A minibinder against a bacterial nuclease domain

The starting design was a helical minibinder of 92 residues, with its second and third helices laid against the Phage-Barnase-EndoU-ColicinE5/D-RelE like nuclease 3 domain-containing protein from Hyphomicrobiales. All structures and outcomes described here were computed, and none rests on a binding measurement.

Target sequence: MTDQKFRPLTLGQLPVEALKQFGLELTAGHVAFTIPAQKHAFERHPDTYMSCLPFLSQTVTEPTHVGQSPNHTDGGFELVREVTDSGLIVLVAVLIKPTKKGIYLVKSTYPIDYNKLENRVRRGHLVPVQ

Starting binder sequence: MSFEEAKEEVRKLYEYAKRVPSSPLTEEEKRDKLHRVLGKIYDLFEELYEDGLISKEAFKKANKAYIAIIRDEFLAPEILVEMARRLFKVLQ

Backbone model:
Amino acid sequence: MTDQKFRPLTLGQLPVEALKQFGLELTAGHVAFTIPAQKHAFERHPDTYMSCLPFLSQTVTEPTHVGQSPNHTDGGFELVREVTDSGLIVLVAVLIKPTKKGIYLVKSTYPIDYNKLENRVRRGHLVPVQ
Amino acid sequence: MSFEEAKEEVRKLYEYAKRVPSSPLTEEEKRDKLHRVLGKIYDLFEELYEDGLISKEAFKKANKAYIAIIRDEFLAPEILVEMARRLFKVLQ
């Protein structure tokens, strides 16, 4: 088994303006990625986790799409970036309730394909960021 | 995956979890193993929910447990085992 070294990551400021375009008015704060969440994302998506890593901060701070699951059962929202010239589409799911210090926590991250992105946009679950 | 296959996998994960607190491991190692158990149980519940095999209420229990370990990575091993037990019981 591969021993990945995990440490807490800070991914940047929550994109409050982009989320407002979707109808979410959230307080400003940093987005962080805890070790348990990183380990779970790596274990669930071992073939693609390393490909997404370089783009997590960019996905959080400069998403191309934002949205929420239709029933909000995961208690969060989604930040998505189509990474130009790579064919990669990175999704970062973030918990909607921040910590007491105002820090938002990543729940999961993984790539999606174009069909999934297009379907989510068509259904209004994701909206492009202007 | 069928409901019965997922139920059996959750049972195996819970049986494993029960052995972790008494293992000759550090507290950090115990938490690491139990976080992994809860992540796998969460993934199984999510798959069952997406396939229409469990209720939204059942999935919310798994989601709440998983969110709890993200928000507090230092929960005691005994608490983590109890969380796994509760999720095992949801499928009974």

Residues belong to the binder unless marked as the target's. Helix 2 supplied mostly polar contacts: Asp32 paired with target Lys39, Arg36 with target Glu43, and Asp43 and Glu46 with target Arg44. In helix 3, Tyr66 lay against target His40 and Lys107, while Ile67, Ile70 and Arg71 covered target Leu95 and Leu105. Each step was compared with the best design so far.

The first step, p.Glu50Asp with p.Asn63Asp, improved predicted affinity, and both swaps were kept. In helix 3, Asn63 had hydrogen-bonded to target Lys107 and the backbone of target Thr73 and Asp74. Asp63 gave up those backbone bonds and formed a salt bridge with the lysine, a plausible source of the gain. Asp50, in helix 2, only grazed target Asn71.

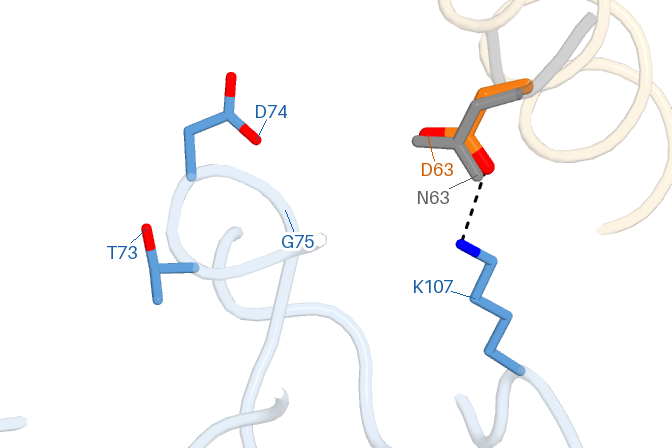
Close-up of p.Asn63Asp, with the old side chain gray, the new one orange, and target Thr73, Asp74, Gly75 and Lys107 blue. Here and below, any dashes link polar atoms that lie close in one sampled model; some don't hold up in repeat predictions, and the text doesn't count them.

After p.Asp43Leu and p.Arg71Lys, the binder showed a large loss in predicted affinity. Leu43 still rested on target His40 and Arg44 but could not reproduce the aspartate's hydrogen bond and salt bridge to them. Lys71 kept its charge yet lost the arginine's bond to the target Lys97 backbone. Either loss may have mattered.

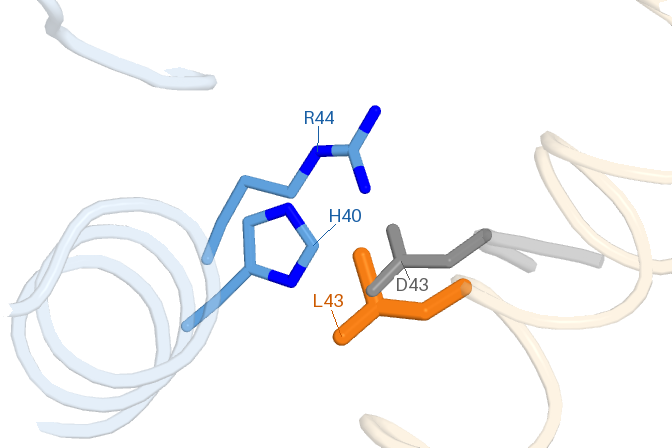
The p.Asp43Leu swap beside target His40 and Arg44.

The computed affinity of the p.Tyr66Glu and p.Glu73Ser variant came out far behind. Glu66 found a salt bridge with target Arg44, but the tyrosine's packing and hydrogen bonds with target His40 and Lys107 vanished, and Asp43 also let go of the histidine. The new charge pair apparently could not replace the ring. In the loop after helix 3, Ser73 still touched target Pro36.

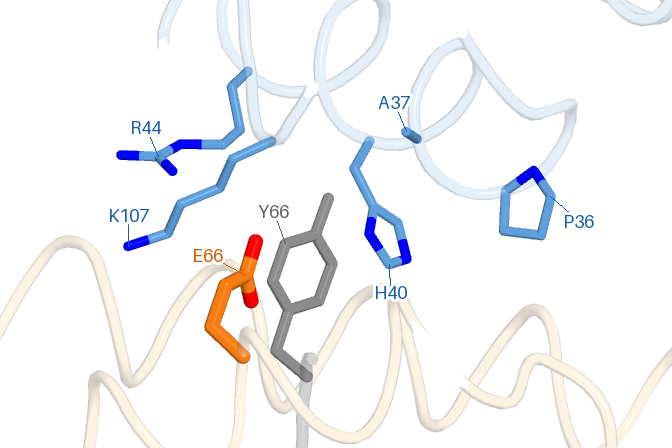
The p.Tyr66Glu swap with target His40, Arg44 and Lys107.

For p.Arg36Ser with p.Ile70Val, the prediction was a gain in affinity, and this became the best design so far. Ser36 replaced the salt bridge to target Glu43 with a hydrogen bond. The smaller Val70 stayed on target Ala37 and Leu105, left target Lys107 and gained a backbone hydrogen bond to target Thr34. Shorter side chains may have let the helices seat more comfortably.

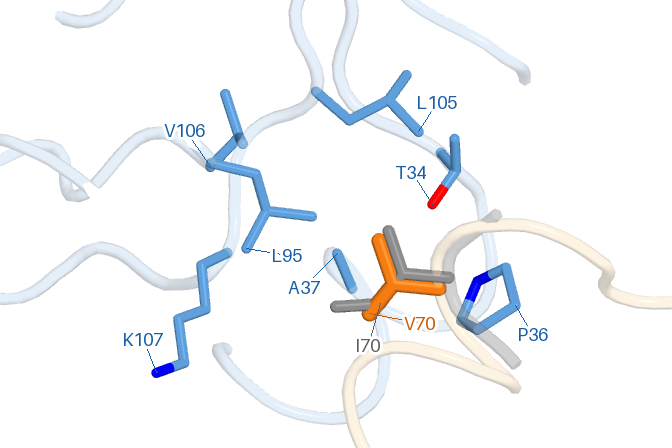
The p.Ile70Val swap among target Thr34, Ala37, Leu105 and Lys107.

Once p.Lys56Thr and p.Ile69Gln were introduced into helix 3, the modelled interaction weakened. Position 56 had no lasting contact before or after, and Gln69 rested on target Pro36, which the isoleucine had only brushed. Phe59 moved from target His72 to target Thr73, but the contacts offered no clear explanation.

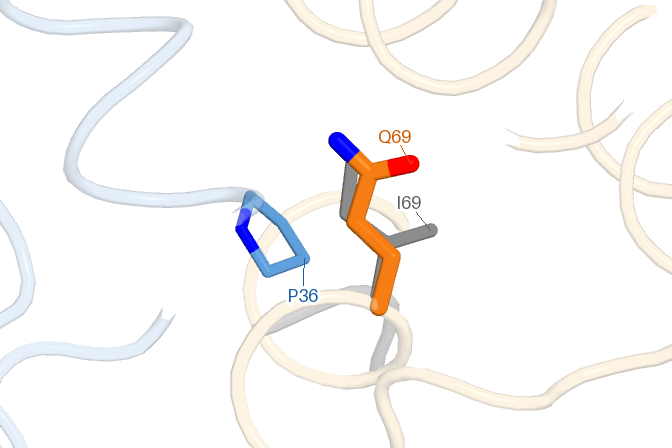
The p.Ile69Gln swap next to target Pro36.

The pair p.Tyr42Phe and p.Val70Ile left predicted affinity about as it was and was not adopted. Without the hydroxyl, Phe42 lay against target Lys107 instead of hydrogen-bonding to it. Ile70 kept the valine's contacts, including the bond to target Thr34. Both positions seemed to tolerate close relatives.

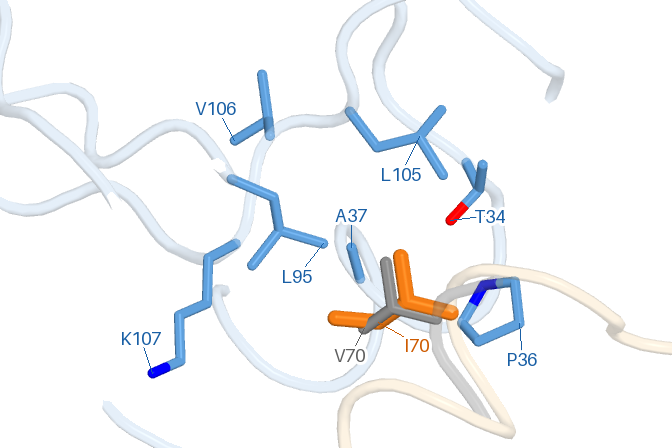
The p.Val70Ile swap near target Thr34, Ala37 and Leu105.

With p.Phe59Tyr and p.Arg71Phe, the binder lost predicted affinity. Tyr59 added hydrogen bonds to target His72 and Lys107. Phe71 spread over target Leu95, Thr99 and Leu105 but had no donor for the target Lys97 backbone, and Val70 slipped off target Ala37. Those losses may have outweighed the additions.

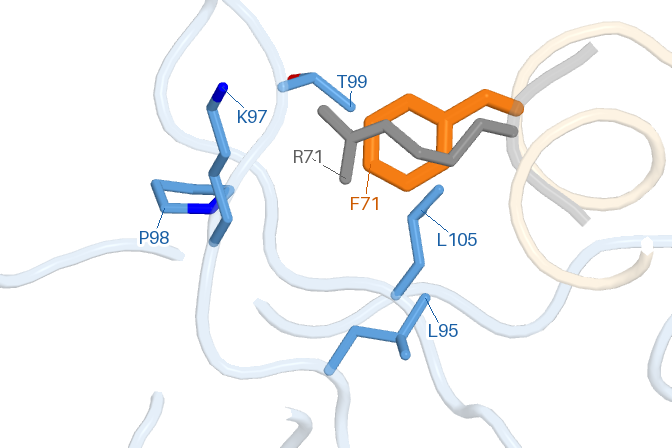
The p.Arg71Phe swap with target Leu95, Lys97, Thr99 and Leu105.

The variant carrying p.Ile67Tyr and p.Arg71Trp fell far behind in computed affinity. Tyr67 kept the contact with target Leu95 and reached the backbone of target Lys97 and Pro98, while Trp71 lay on target Thr99 and Leu105 without the arginine's hydrogen bond. Two bulky rings a helical turn apart may have crowded this surface.

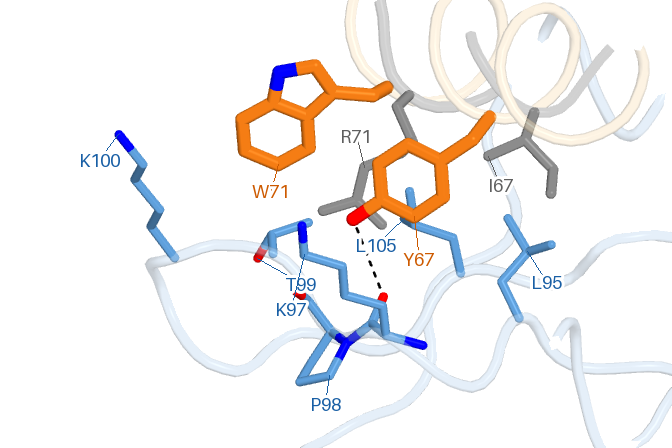
The p.Ile67Tyr and p.Arg71Trp swaps facing target Leu95, Lys97, Pro98, Thr99 and Leu105.

The prediction for p.Lys60Thr with p.Glu73Trp was a large loss in affinity. In helix 3, Thr60 gave up the lysine's salt bridge to target Asp74. Trp73 extended beyond target Pro36 to target Pro8, Thr34 and Ile35. The wider packing either fitted poorly or failed to repay the lost charge pair.

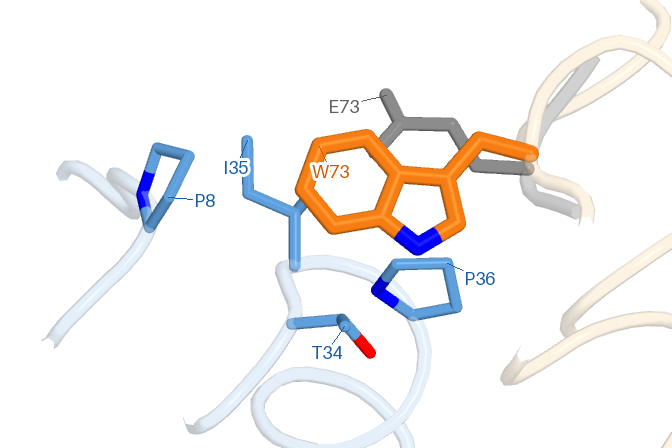
The p.Glu73Trp swap against target Pro8, Thr34, Ile35 and Pro36.

When p.Tyr42Gly and p.Lys56Glu were introduced, the modelled interaction weakened. Glycine removed the side chain that had bonded to target Lys107, and it also tends to destabilize helices. Position 56 again made no stable contact, although an acid could be unwelcome near target Asp74.

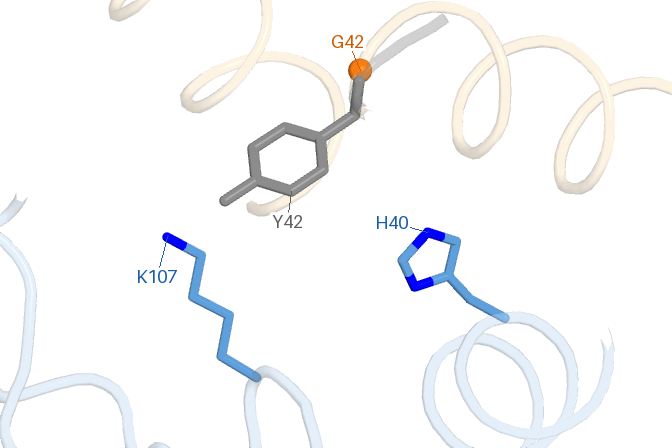
The p.Tyr42Gly swap near target His40 and Lys107.

Combining p.Tyr49Glu with p.Arg71His reduced predicted affinity. In helix 2, Glu49 lost the tyrosine's packing on target Asn71. His71 stayed on target Leu105 but no longer bonded to the target Lys97 backbone, perhaps because it was too short.

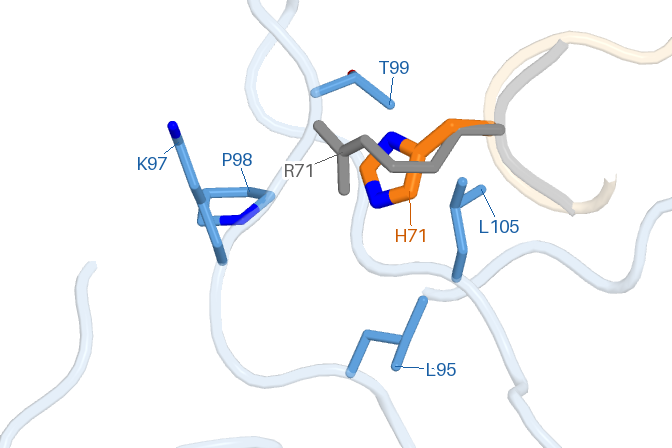
The p.Arg71His swap with target Lys97 and Leu105.

After p.Arg71Tyr and p.Ile79Asp, predicted affinity was roughly level with the best design so far, which was retained. Tyr71 preserved the bond to the target Lys97 backbone while covering target Leu95 and Leu105. Asp79, in helix 4, had no stable target contact. Reach and a hydrogen-bond donor thus seemed more important at position 71 than positive charge.

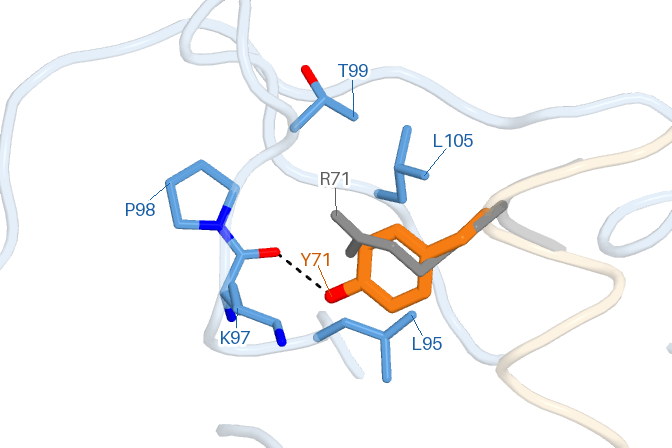
The p.Arg71Tyr swap with target Leu95, Lys97 and Leu105.

The computed affinity of the p.Asp32Gln and p.Arg71Asp variant came out far lower. Neutral Gln32 lost the salt bridge and scarcely met target Lys39. Asp71 touched target Leu105 but lost the bond to the target Lys97 backbone, and a short acid probably suited that leucine surface poorly.

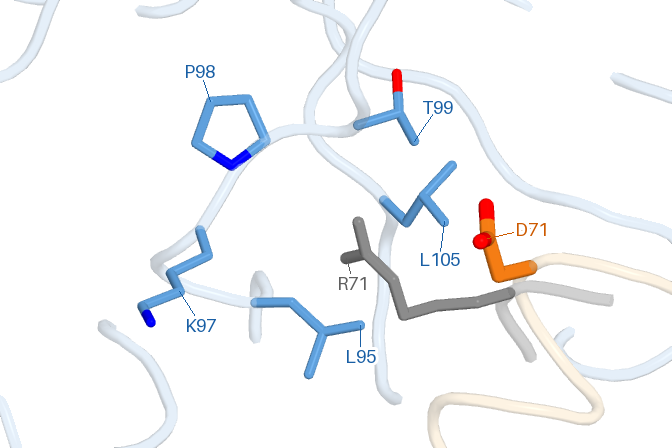
The p.Arg71Asp swap beside target Lys97 and Leu105.

For p.Lys12Glu with p.Leu87Ala, the prediction was higher affinity, and both swaps were carried forward. Neither position, in helices 1 and 4 respectively, held a target contact before or after. Asp50 gained a hydrogen bond to target His72 and Lys56 a salt bridge to target Asp74, but both had also appeared in variants that fared worse, so the gain remained unexplained.

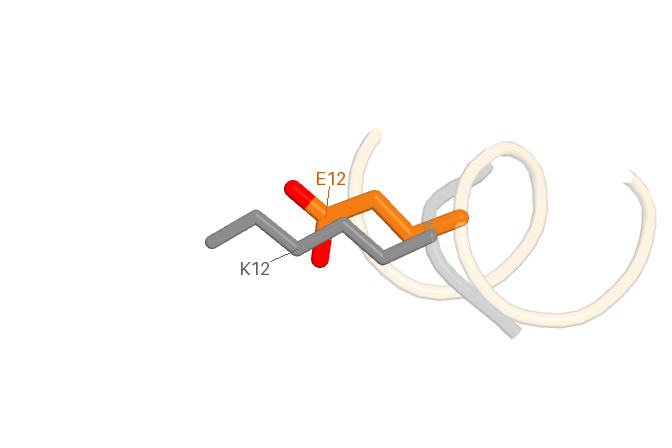
The p.Lys12Glu swap, with no target residue close enough to be drawn.

Once p.Phe59Leu and p.Tyr66His were made, the modelled interaction weakened sharply. Leu59 lost contact with target His72. His66 still lay on target His40 and Lys107 but made none of the tyrosine's hydrogen bonds, and Tyr42 also parted from the lysine. Packing alone at position 66 appeared insufficient, though the loss at 59 may have contributed.

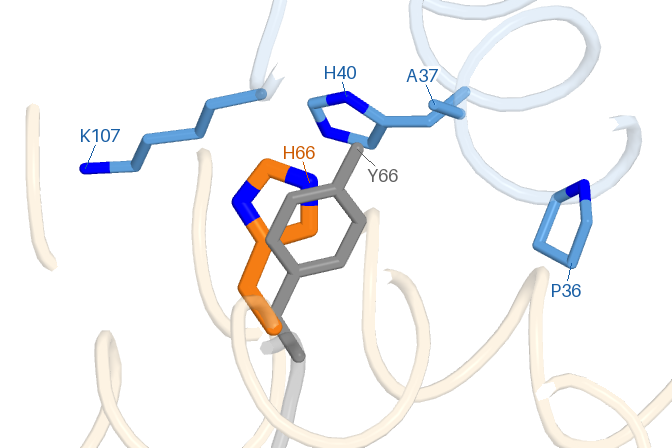
The p.Tyr66His swap with target His40 and Lys107.

The swaps p.Asp43Glu and p.Asp50Ala lowered predicted affinity. Despite keeping the charge, Glu43 merely touched target Arg44, with no salt bridge and no bond to target His40, which suggested that length mattered. Ala50 lost the hydrogen bond to target His72, and neighbouring Tyr49 loosened its hold on the same loop.

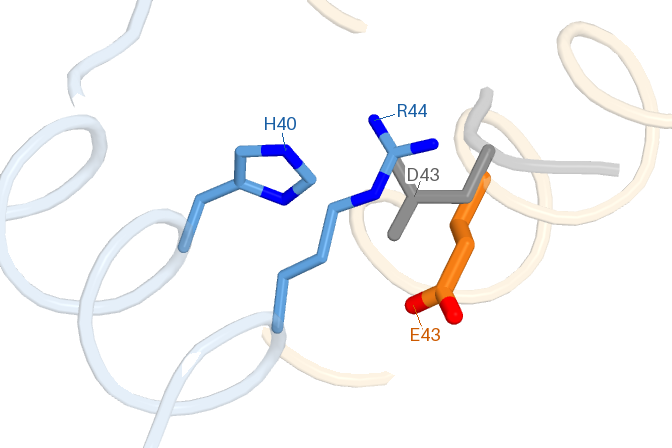
The p.Asp43Glu swap beside target His40 and Arg44.

After p.Asp43Met and p.Tyr49Asn, the binder showed a steep drop in predicted affinity. Met43 retained only packing on target Arg44, and the smaller Asn49 lost hold of target Asn71 and His72. Asp50 picked up a salt bridge to target Arg44, evidently without compensating.

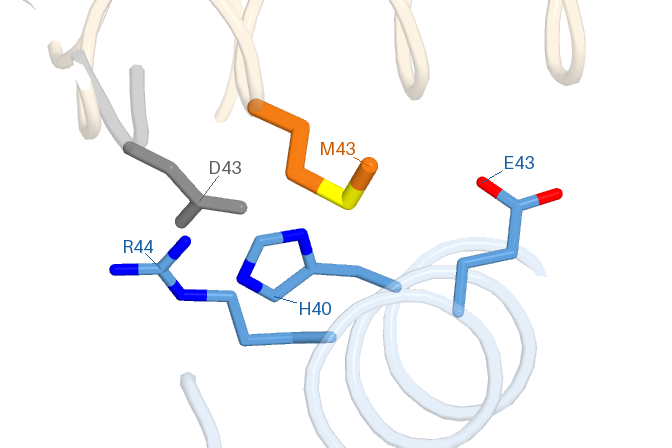
The p.Asp43Met swap with target His40, Glu43 and Arg44.

The p.Val70Ile and p.Val90Ala variant came out about even in computed affinity and was not kept. Ile70 held the valine's contacts and added packing on target Lys107, while position 90, in helix 4, had no stable contact. This second neutral result for isoleucine hinted that the earlier gain owed more to p.Arg36Ser, although that swap was never tested alone.

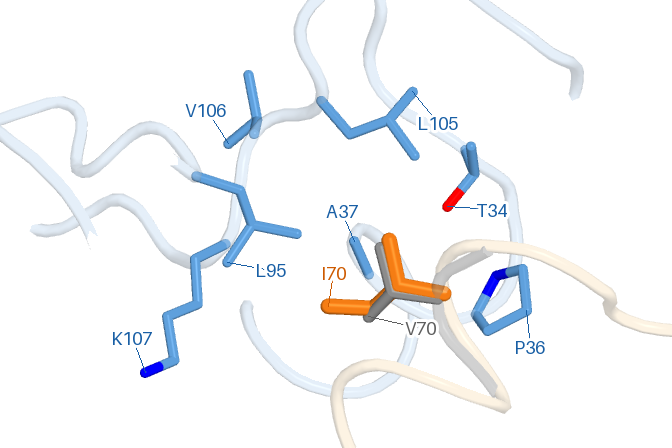
The p.Val70Ile swap among target Thr34, Ala37, Leu105 and Lys107.

The best design overall carried p.Lys12Glu, p.Arg36Ser, p.Glu50Asp, p.Asn63Asp, p.Ile70Val and p.Leu87Ala. Its predicted affinity was far above that of the starting design, and its interface was modelled with confidence.

Final binder sequence: MSFEEAKEEVRELYEYAKRVPSSPLTEEEKRDKLHSVLGKIYDLFEELYDDGLISKEAFKKADKAYIAIVRDEFLAPEILVEMARRAFKVLQ

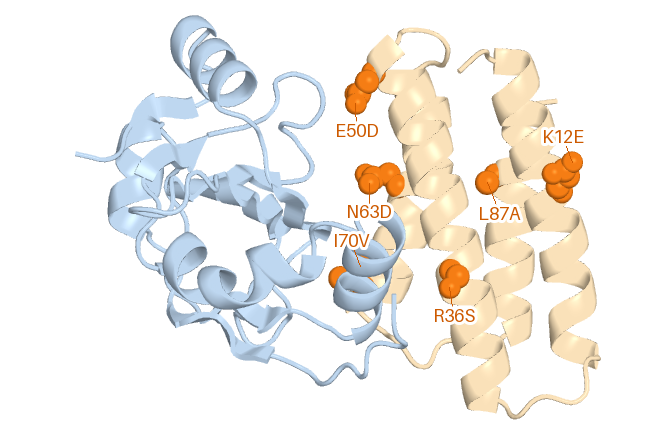
The whole final complex, with the target pale blue, the binder pale orange and the side chains that differ from the start as orange spheres.

Because swaps came in pairs, preferences at single positions remained inferences. The predictions favored aspartates at 32, 43 and 63, facing target Lys39, His40 and Arg44, and Lys107 respectively, along with serine at 36 for target Glu43. They favored tyrosine at 66 to pack and hydrogen-bond, and tyrosine or phenylalanine at 42. The target loop from Asn71 to Asp74 was best met by Tyr49, Asp50, Phe59, Lys56 and Lys60. The patch around target Leu95 and Leu105 suited isoleucine at 67, valine or isoleucine at 70, and arginine or tyrosine at 71 to reach the target Lys97 backbone. The predictions argued against replacing Asp43 or Tyr66, giving up the backbone bond from 71, or adding large rings at 67 and 73, even where these made more contact.